The starting design is a 72-residue minibinder with three helices, modelled against the recombination-associated protein RdgC from Desulfomicrobiaceae, possibly a single domain of it.

Target sequence: MGFLAGSMSLTRFRLVEDTVEPTVLAEAAERLRRYAFRDIDNTAEERSFGWVAFGNMLDTSFENEPVDLGDYLVFALRLDTRRVPAAVFKKHVAVAMGQALAAAKAEGKKFLSKDEKLEIRERVALALRARFLPIPAIFQVVWNVRRHHVYLASVHPKVIDLFHEMFTQTFGLHLEPMDPYFSARAFLDVAELSLLDDHAPTIFTPGVV

Starting binder: EKFSLSDFKGENRKTIIFLFLIFIDDIKDMDEDEKEDEAESFYPVLLRFLSFSNSDPEEDADRIYRFLRSLI

The binder's first helix lies across target strands bearing Q140, V142 and Y151, and its second runs past target Y72, L69 and F54. The third helix touches target A191 and L195. All structures and binding effects here come from computation, and none is a laboratory measurement. Each variant makes replacements in the incumbent, the best binder so far, and is compared with it.

Problem: In the binder's second helix, F42 packs on target Y72 and F52 on target G55. What does F42W/F52Q do?

Solution: The variant ranks worse. W42 adds a hydrogen bond to target Y72 and Q52 one to target E65, but the binder shifts and loses packing on target M8, F187 and L195. The new bonds may not repay that loss, though neither replacement can be singled out.

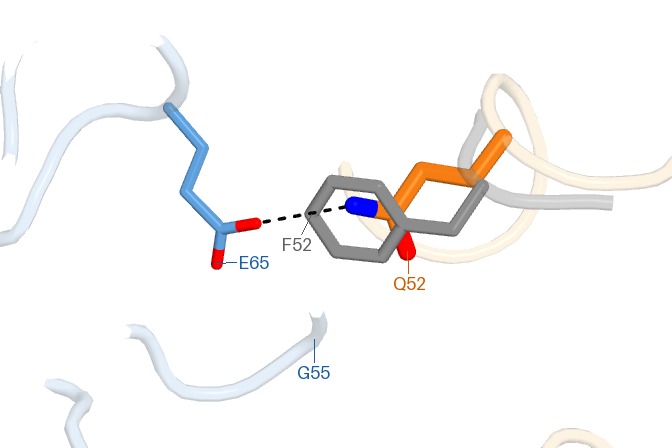
F52Q near target G55 and E65, with the old side chain gray, the new one orange and target residues blue. Dashes in these pictures mark polar contacts in a single prediction; some don't hold up in repeat predictions, and the text doesn't count them.

Problem: Binder F49, in the second helix, rests on target F54, while R66 in the third has no steady contact. How does F49L/R66K fare?

Solution: The pair is predicted to be harmless, with no gain to carry forward. L49 keeps target F54 and reaches V74, while K66 stays clear of the target. In this pose, leucine seems an adequate hydrophobic substitute.

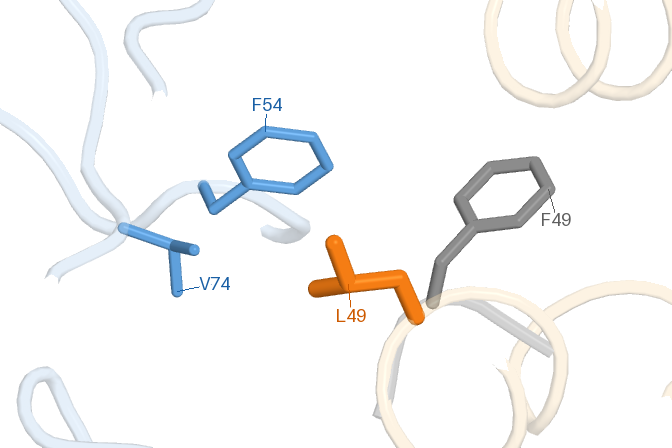
F49L beside target F54 and V74.

Problem: S4, in the binder's opening loop, makes no lasting contact. What follows from S4T?

Solution: The ranking hardly moves, and the incumbent stays. T4 only grazes target F3 and L4, and the packing lost on target F187 and L195 has little apparent cost.

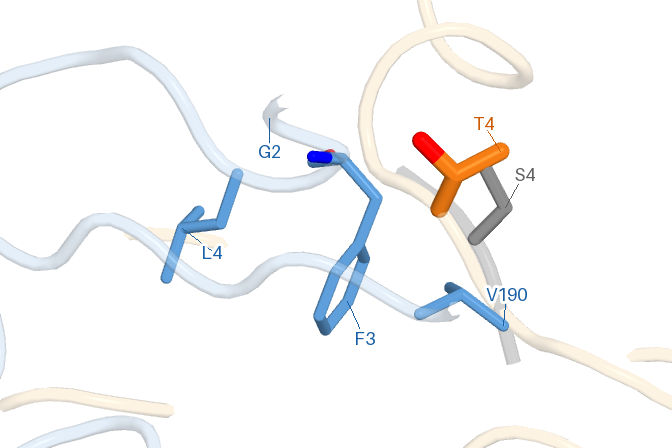
S4T with target G2, F3, L4 and V190.

Problem: Binder F18, in the first helix, sits against target M8, L10, Q140, V142, Y151, L152 and A153, and F52 touches target G55. What is the effect of F18L/F52K?

Solution: The predicted effect is neutral, so neither is kept. L18 holds target M8, L10 and Q140 and adds F54, but gives up its deeper contacts, and K52 loses touch. A new salt bridge from binder E34 to target R147 may help compensate.

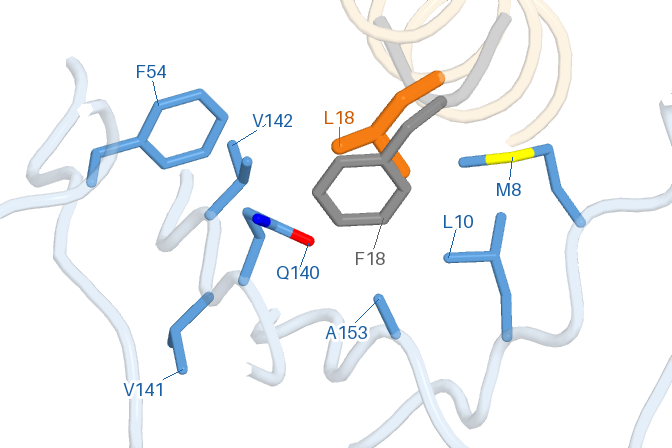
F18L among target M8, L10, F54, Q140, V142 and A153.

Problem: S41, in the binder's second helix, hydrogen-bonds to target D71. What happens with S41D?

Solution: It is expected to reduce affinity. D41 still lies against target D71, but the hydrogen bond is gone and negative charges now face each other, the likely source of the penalty.

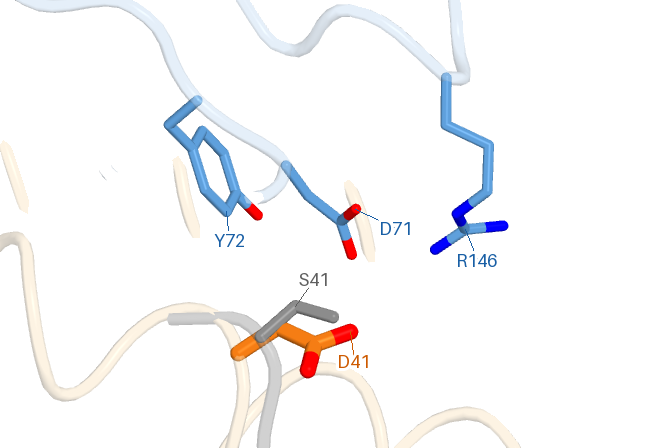
S41D next to target D71, Y72 and R146.

Problem: L21, in the binder's first helix, packs on target L10, F182, A184 and F187. How does L21D compare?

Solution: This variant ranks better and becomes the incumbent. In a shifted pose, D21 hydrogen-bonds to target S9, Y181 and the backbone of A184 while still touching L10. The site looks hydrophobic, but its hydroxyls and backbone apparently reward a short side chain that accepts hydrogen bonds.

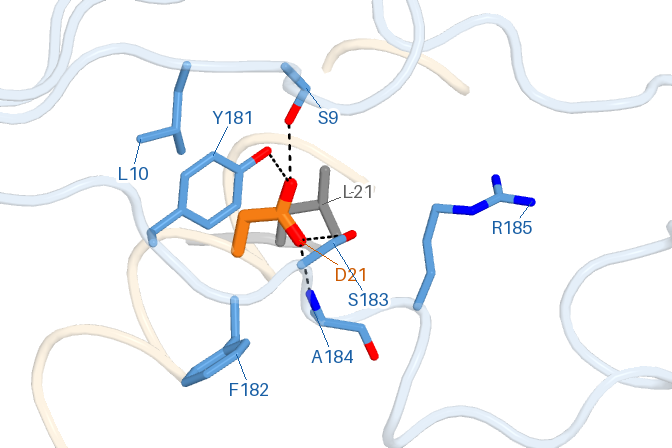
L21D with target S9, L10, Y181 and A184.

Problem: Binder F18 now packs on target L10, Q140, V142, Y151, L152 and A153. What comes of F18M?

Solution: The replacement is predicted to be harmful. M18 touches only target F54 and Q140, suggesting that the flexible chain fails to fill the pocket the ring occupied.

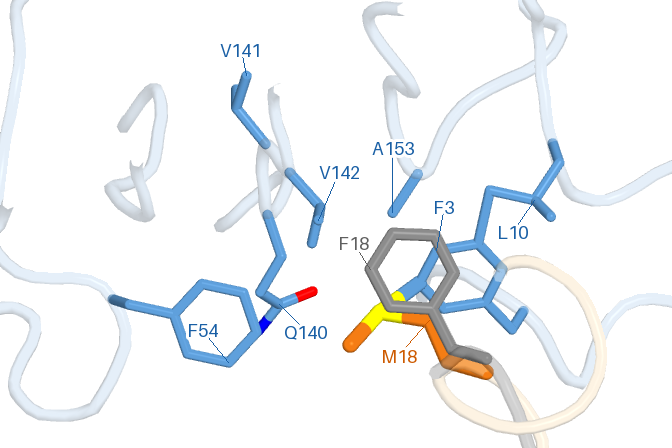
F18M near target L10, F54, Q140, V142 and A153.

Problem: In the binder's second helix, E38 hydrogen-bonds to target Y72 and N144 and pairs with R146, while R48 lies on target E65 and L69. What does E38D/R48L bring?

Solution: It ranks about level and is not adopted. The shorter D38 loses the hydrogen bonds and nears the like charge of target D71, but forms salt bridges with both R146 and R147. L48 retains only target L69. Gains and losses plausibly cancel.

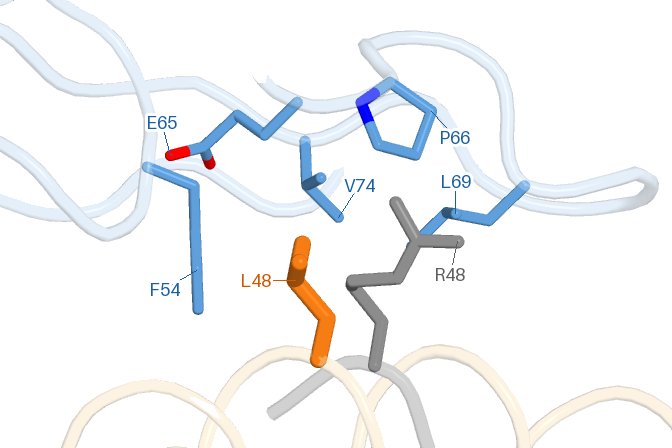
R48L with target F54, E65, P66, L69 and V74.

Problem: L19, in the binder's first helix, just brushes target F54 and V142. How does L19E turn out?

Solution: The predicted effect is negative. E19 still grazes target F54, so the contacts explain little. A charge may be costly beside these nonpolar residues.

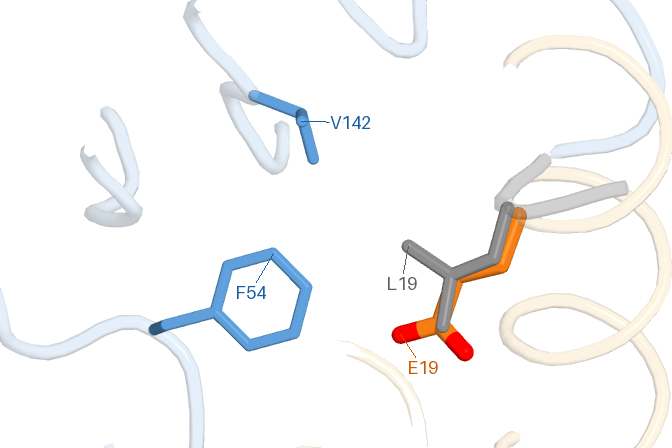
L19E near target F54 and V142.

Problem: Binder I22, also in the first helix, packs on target V142 and Y151. What does I22V do?

Solution: It is expected to enhance affinity, and the variant takes over as incumbent. V22 keeps the same partners, while binder F18 and L19 gain packing on target F54 and binder T15 on target Q140. Some contacts fade elsewhere, but the smaller side chain may let this helix settle more snugly.

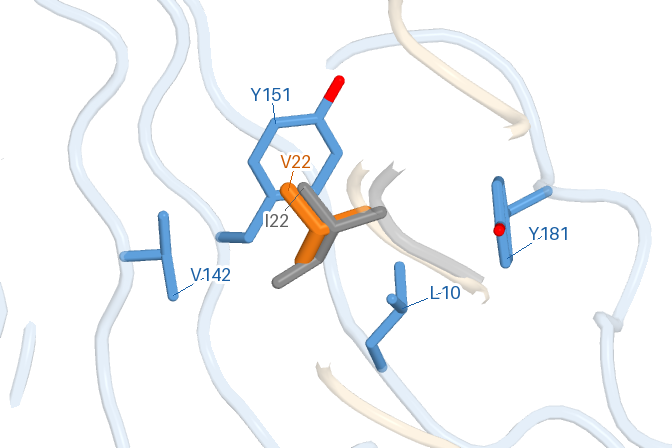
I22V among target L10, V142, Y151 and Y181.

Problem: L5, in the binder's opening loop, skims target R185, and F18 fills its pocket, now including target F54 and V141. What results from L5Q/F18N?

Solution: The variant ranks far worse, and the binder takes a different pose. Q5 has no steady partner, while N18 hydrogen-bonds to target S9 and retains only L10. Losing the large nonpolar ring is the likelier cause, although the replacements are not separated here.

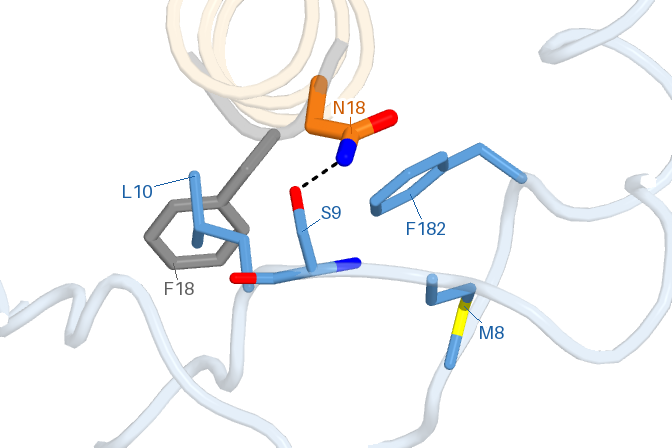
F18N with target M8, S9, L10 and F182, the old binder laid onto the new pose.

Problem: In the binder's first helix, K14 has no stable contact and V22 lies on target V142 and Y151. How does K14F/V22D fare?

Solution: The pair is predicted to be harmful. The binder docks differently, with F14 in the pocket that F18 held and D22 hydrogen-bonding to target Y72, N144 and Y151. The pocket seems to attract phenylalanine, but filling it from another position does not make up for the rearrangement.

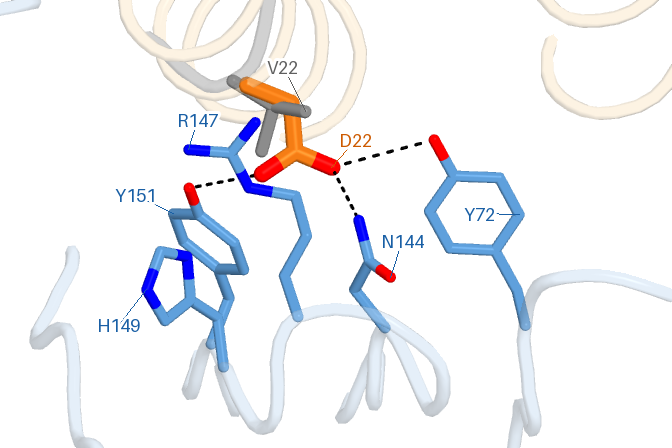
V22D with target Y72, N144, R147, H149 and Y151, the old binder laid onto the new pose.

Problem: Binder M30, in the loop after the first helix, touches target R147, and binder L71, in the third helix, has no steady partner. What follows from M30Q/L71F?

Solution: Predicted affinity is essentially unchanged, so the incumbent stands. Q30 keeps target R147 and F71 reaches target F187, but binder T15 and F18 slip off target F54. Contacts seem to be traded without net benefit.

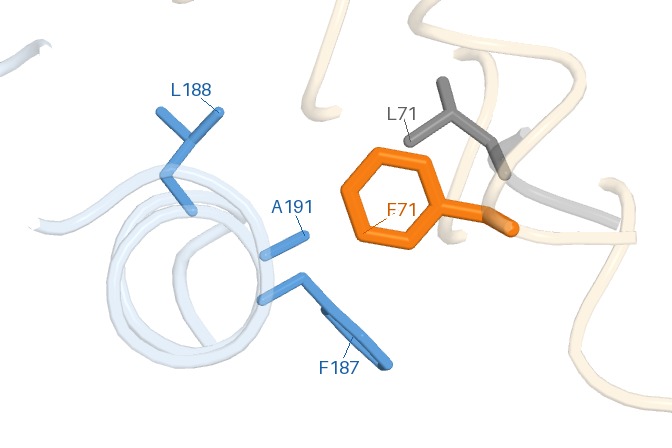
L71F beside target F187, L188 and A191.

Problem: In the present incumbent, binder F49 packs on target F54, E65, L69 and V74. What does F49L do on its own?

Solution: The predicted effect is strongly negative. L49 has no steady contact, and binder T15 loses its hold on target Q140. The same replacement was tolerated alongside R66K in the starting design, where F49 touched only target F54. The ring probably matters more in this pose, so tolerance need not transfer between backgrounds.

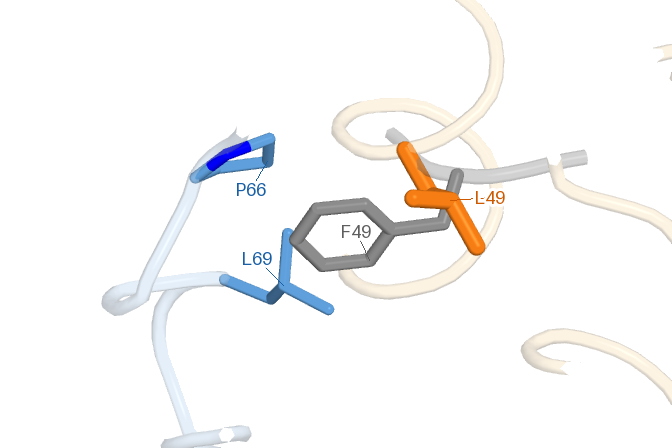
F49L near target P66 and L69, the old binder laid onto the new pose.

Problem: Binder L5 lightly touches target R185, as E34 in the second helix does target R147. What is the result of L5R/E34R?

Solution: It ranks worse. R5 finds no steady partner, R34 sits near the like charge of target R147, and binder E38 loses its salt bridge to that arginine, although binder D26 gains one. Repulsion is a reasonable explanation, but either replacement could contribute.

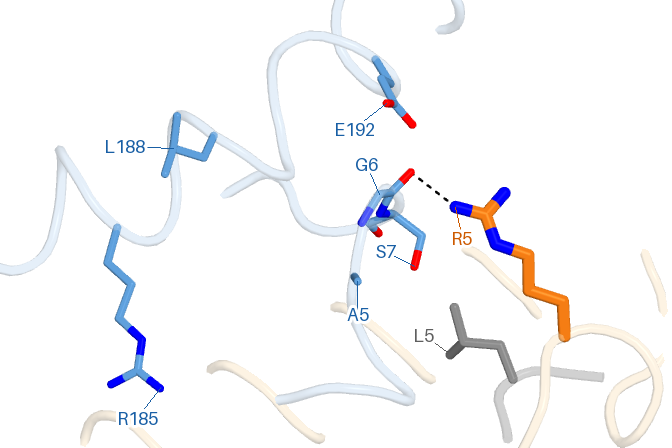
L5R with target A5, G6, S7, R185, L188 and E192.

Problem: Binder F18 occupies the pocket around target L10, V142 and Y151, while I24, further along its helix, packs on target A184. How does F18W/I24E compare?

Solution: This variant is expected to reduce affinity. W18 keeps the pocket contacts and adds a hydrogen bond to the backbone of target S9, but E24 moves to target F3 and binder T15 leaves target Q140. The bulkier ring or the new charge may unsettle the helix.

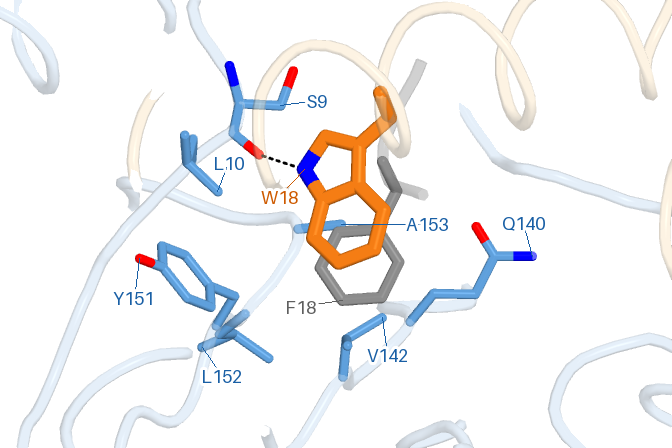
F18W among target S9, L10, Q140, V142, Y151, L152 and A153.

Problem: With binder F18 still in that pocket, what happens with F18H alone?

Solution: It is predicted to be very harmful. H18 touches only target S9 and L10, and binder T15, L19 and V22 lose packing on target F54 or V142. A ring alone is apparently insufficient when it is smaller and polar.

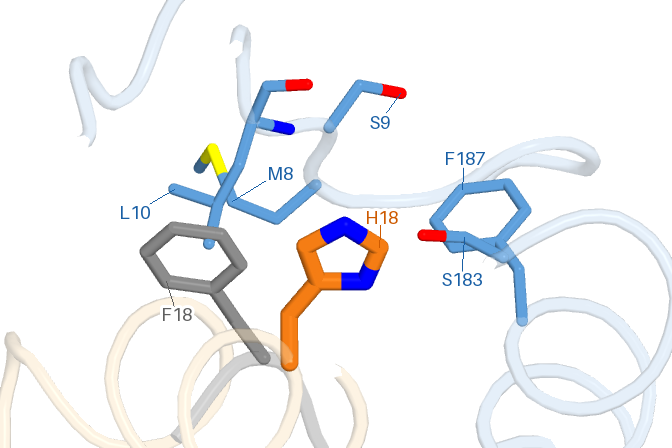
F18H with target M8, S9, L10, S183 and F187, the old binder laid onto the new pose.

Problem: D26, in the binder's first helix, hydrogen-bonds to target N144, H149 and Y151, while D29 in the following loop has no steady contact. What does D26E/D29S do?

Solution: The predicted effect is positive, and both replacements are kept. E26 preserves those bonds, packs more broadly, and gains a salt bridge and a backbone hydrogen bond to target R147, which S29 only grazes. Glutamate's longer reach is a plausible reason, though its share is not isolated.

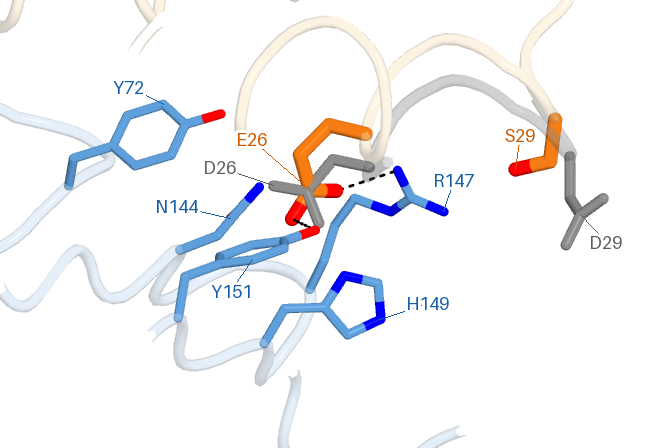
D26E/D29S with target Y72, N144, R147, H149 and Y151.

The best design overall carries L21D/I22V/D26E/D29S. It ranks far better than the start, and its interface is predicted with confidence.

Final binder: EKFSLSDFKGENRKTIIFLFDVFIDEIKSMDEDEKEDEAESFYPVLLRFLSFSNSDPEEDADRIYRFLRSLI

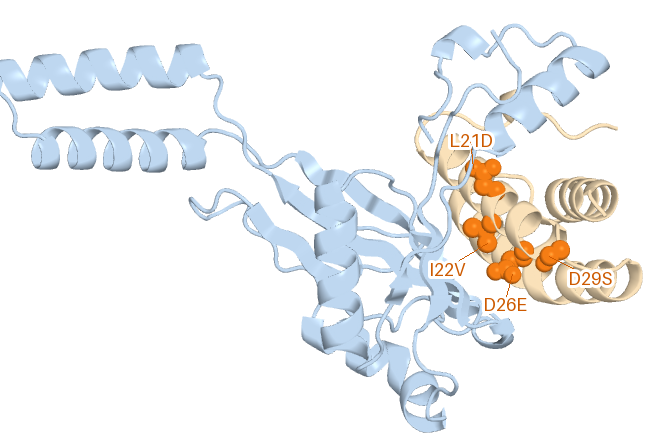
The whole final complex, with the target pale blue, the binder pale orange and side chains that differ from the start as orange spheres.

The predictions favor a first helix with a nonpolar anchor and acidic residues further along. Binder position 18 does best as phenylalanine, in the pocket of target L10, Q140, V142, Y151, L152 and A153. Methionine and histidine fall short there, while leucine is tolerated in an early paired variant. Position 19 favors leucine over glutamate beside target F54, and position 22 favors a compact valine against target Y151. Aspartate suits position 21, facing target S9 and the A184 backbone. Binder D25 pairs with target R12, and glutamate at 26 reaches target N144, R147, H149 and Y151.

On the second helix, the modelled interface uses an acid at 38 near target R146, a neutral serine at 41 facing target D71, and nonpolar F42 and V45 against target Y72. Phenylalanine remains the safer choice at 49, although it shows no steady contact in the final model. The predictions argue against a negative charge at 41, polar residues at 18 and, less certainly, a positive charge near target R147. Extra hydrogen bonds tend to pay when the packing of the anchor survives, and even then they guarantee no gain.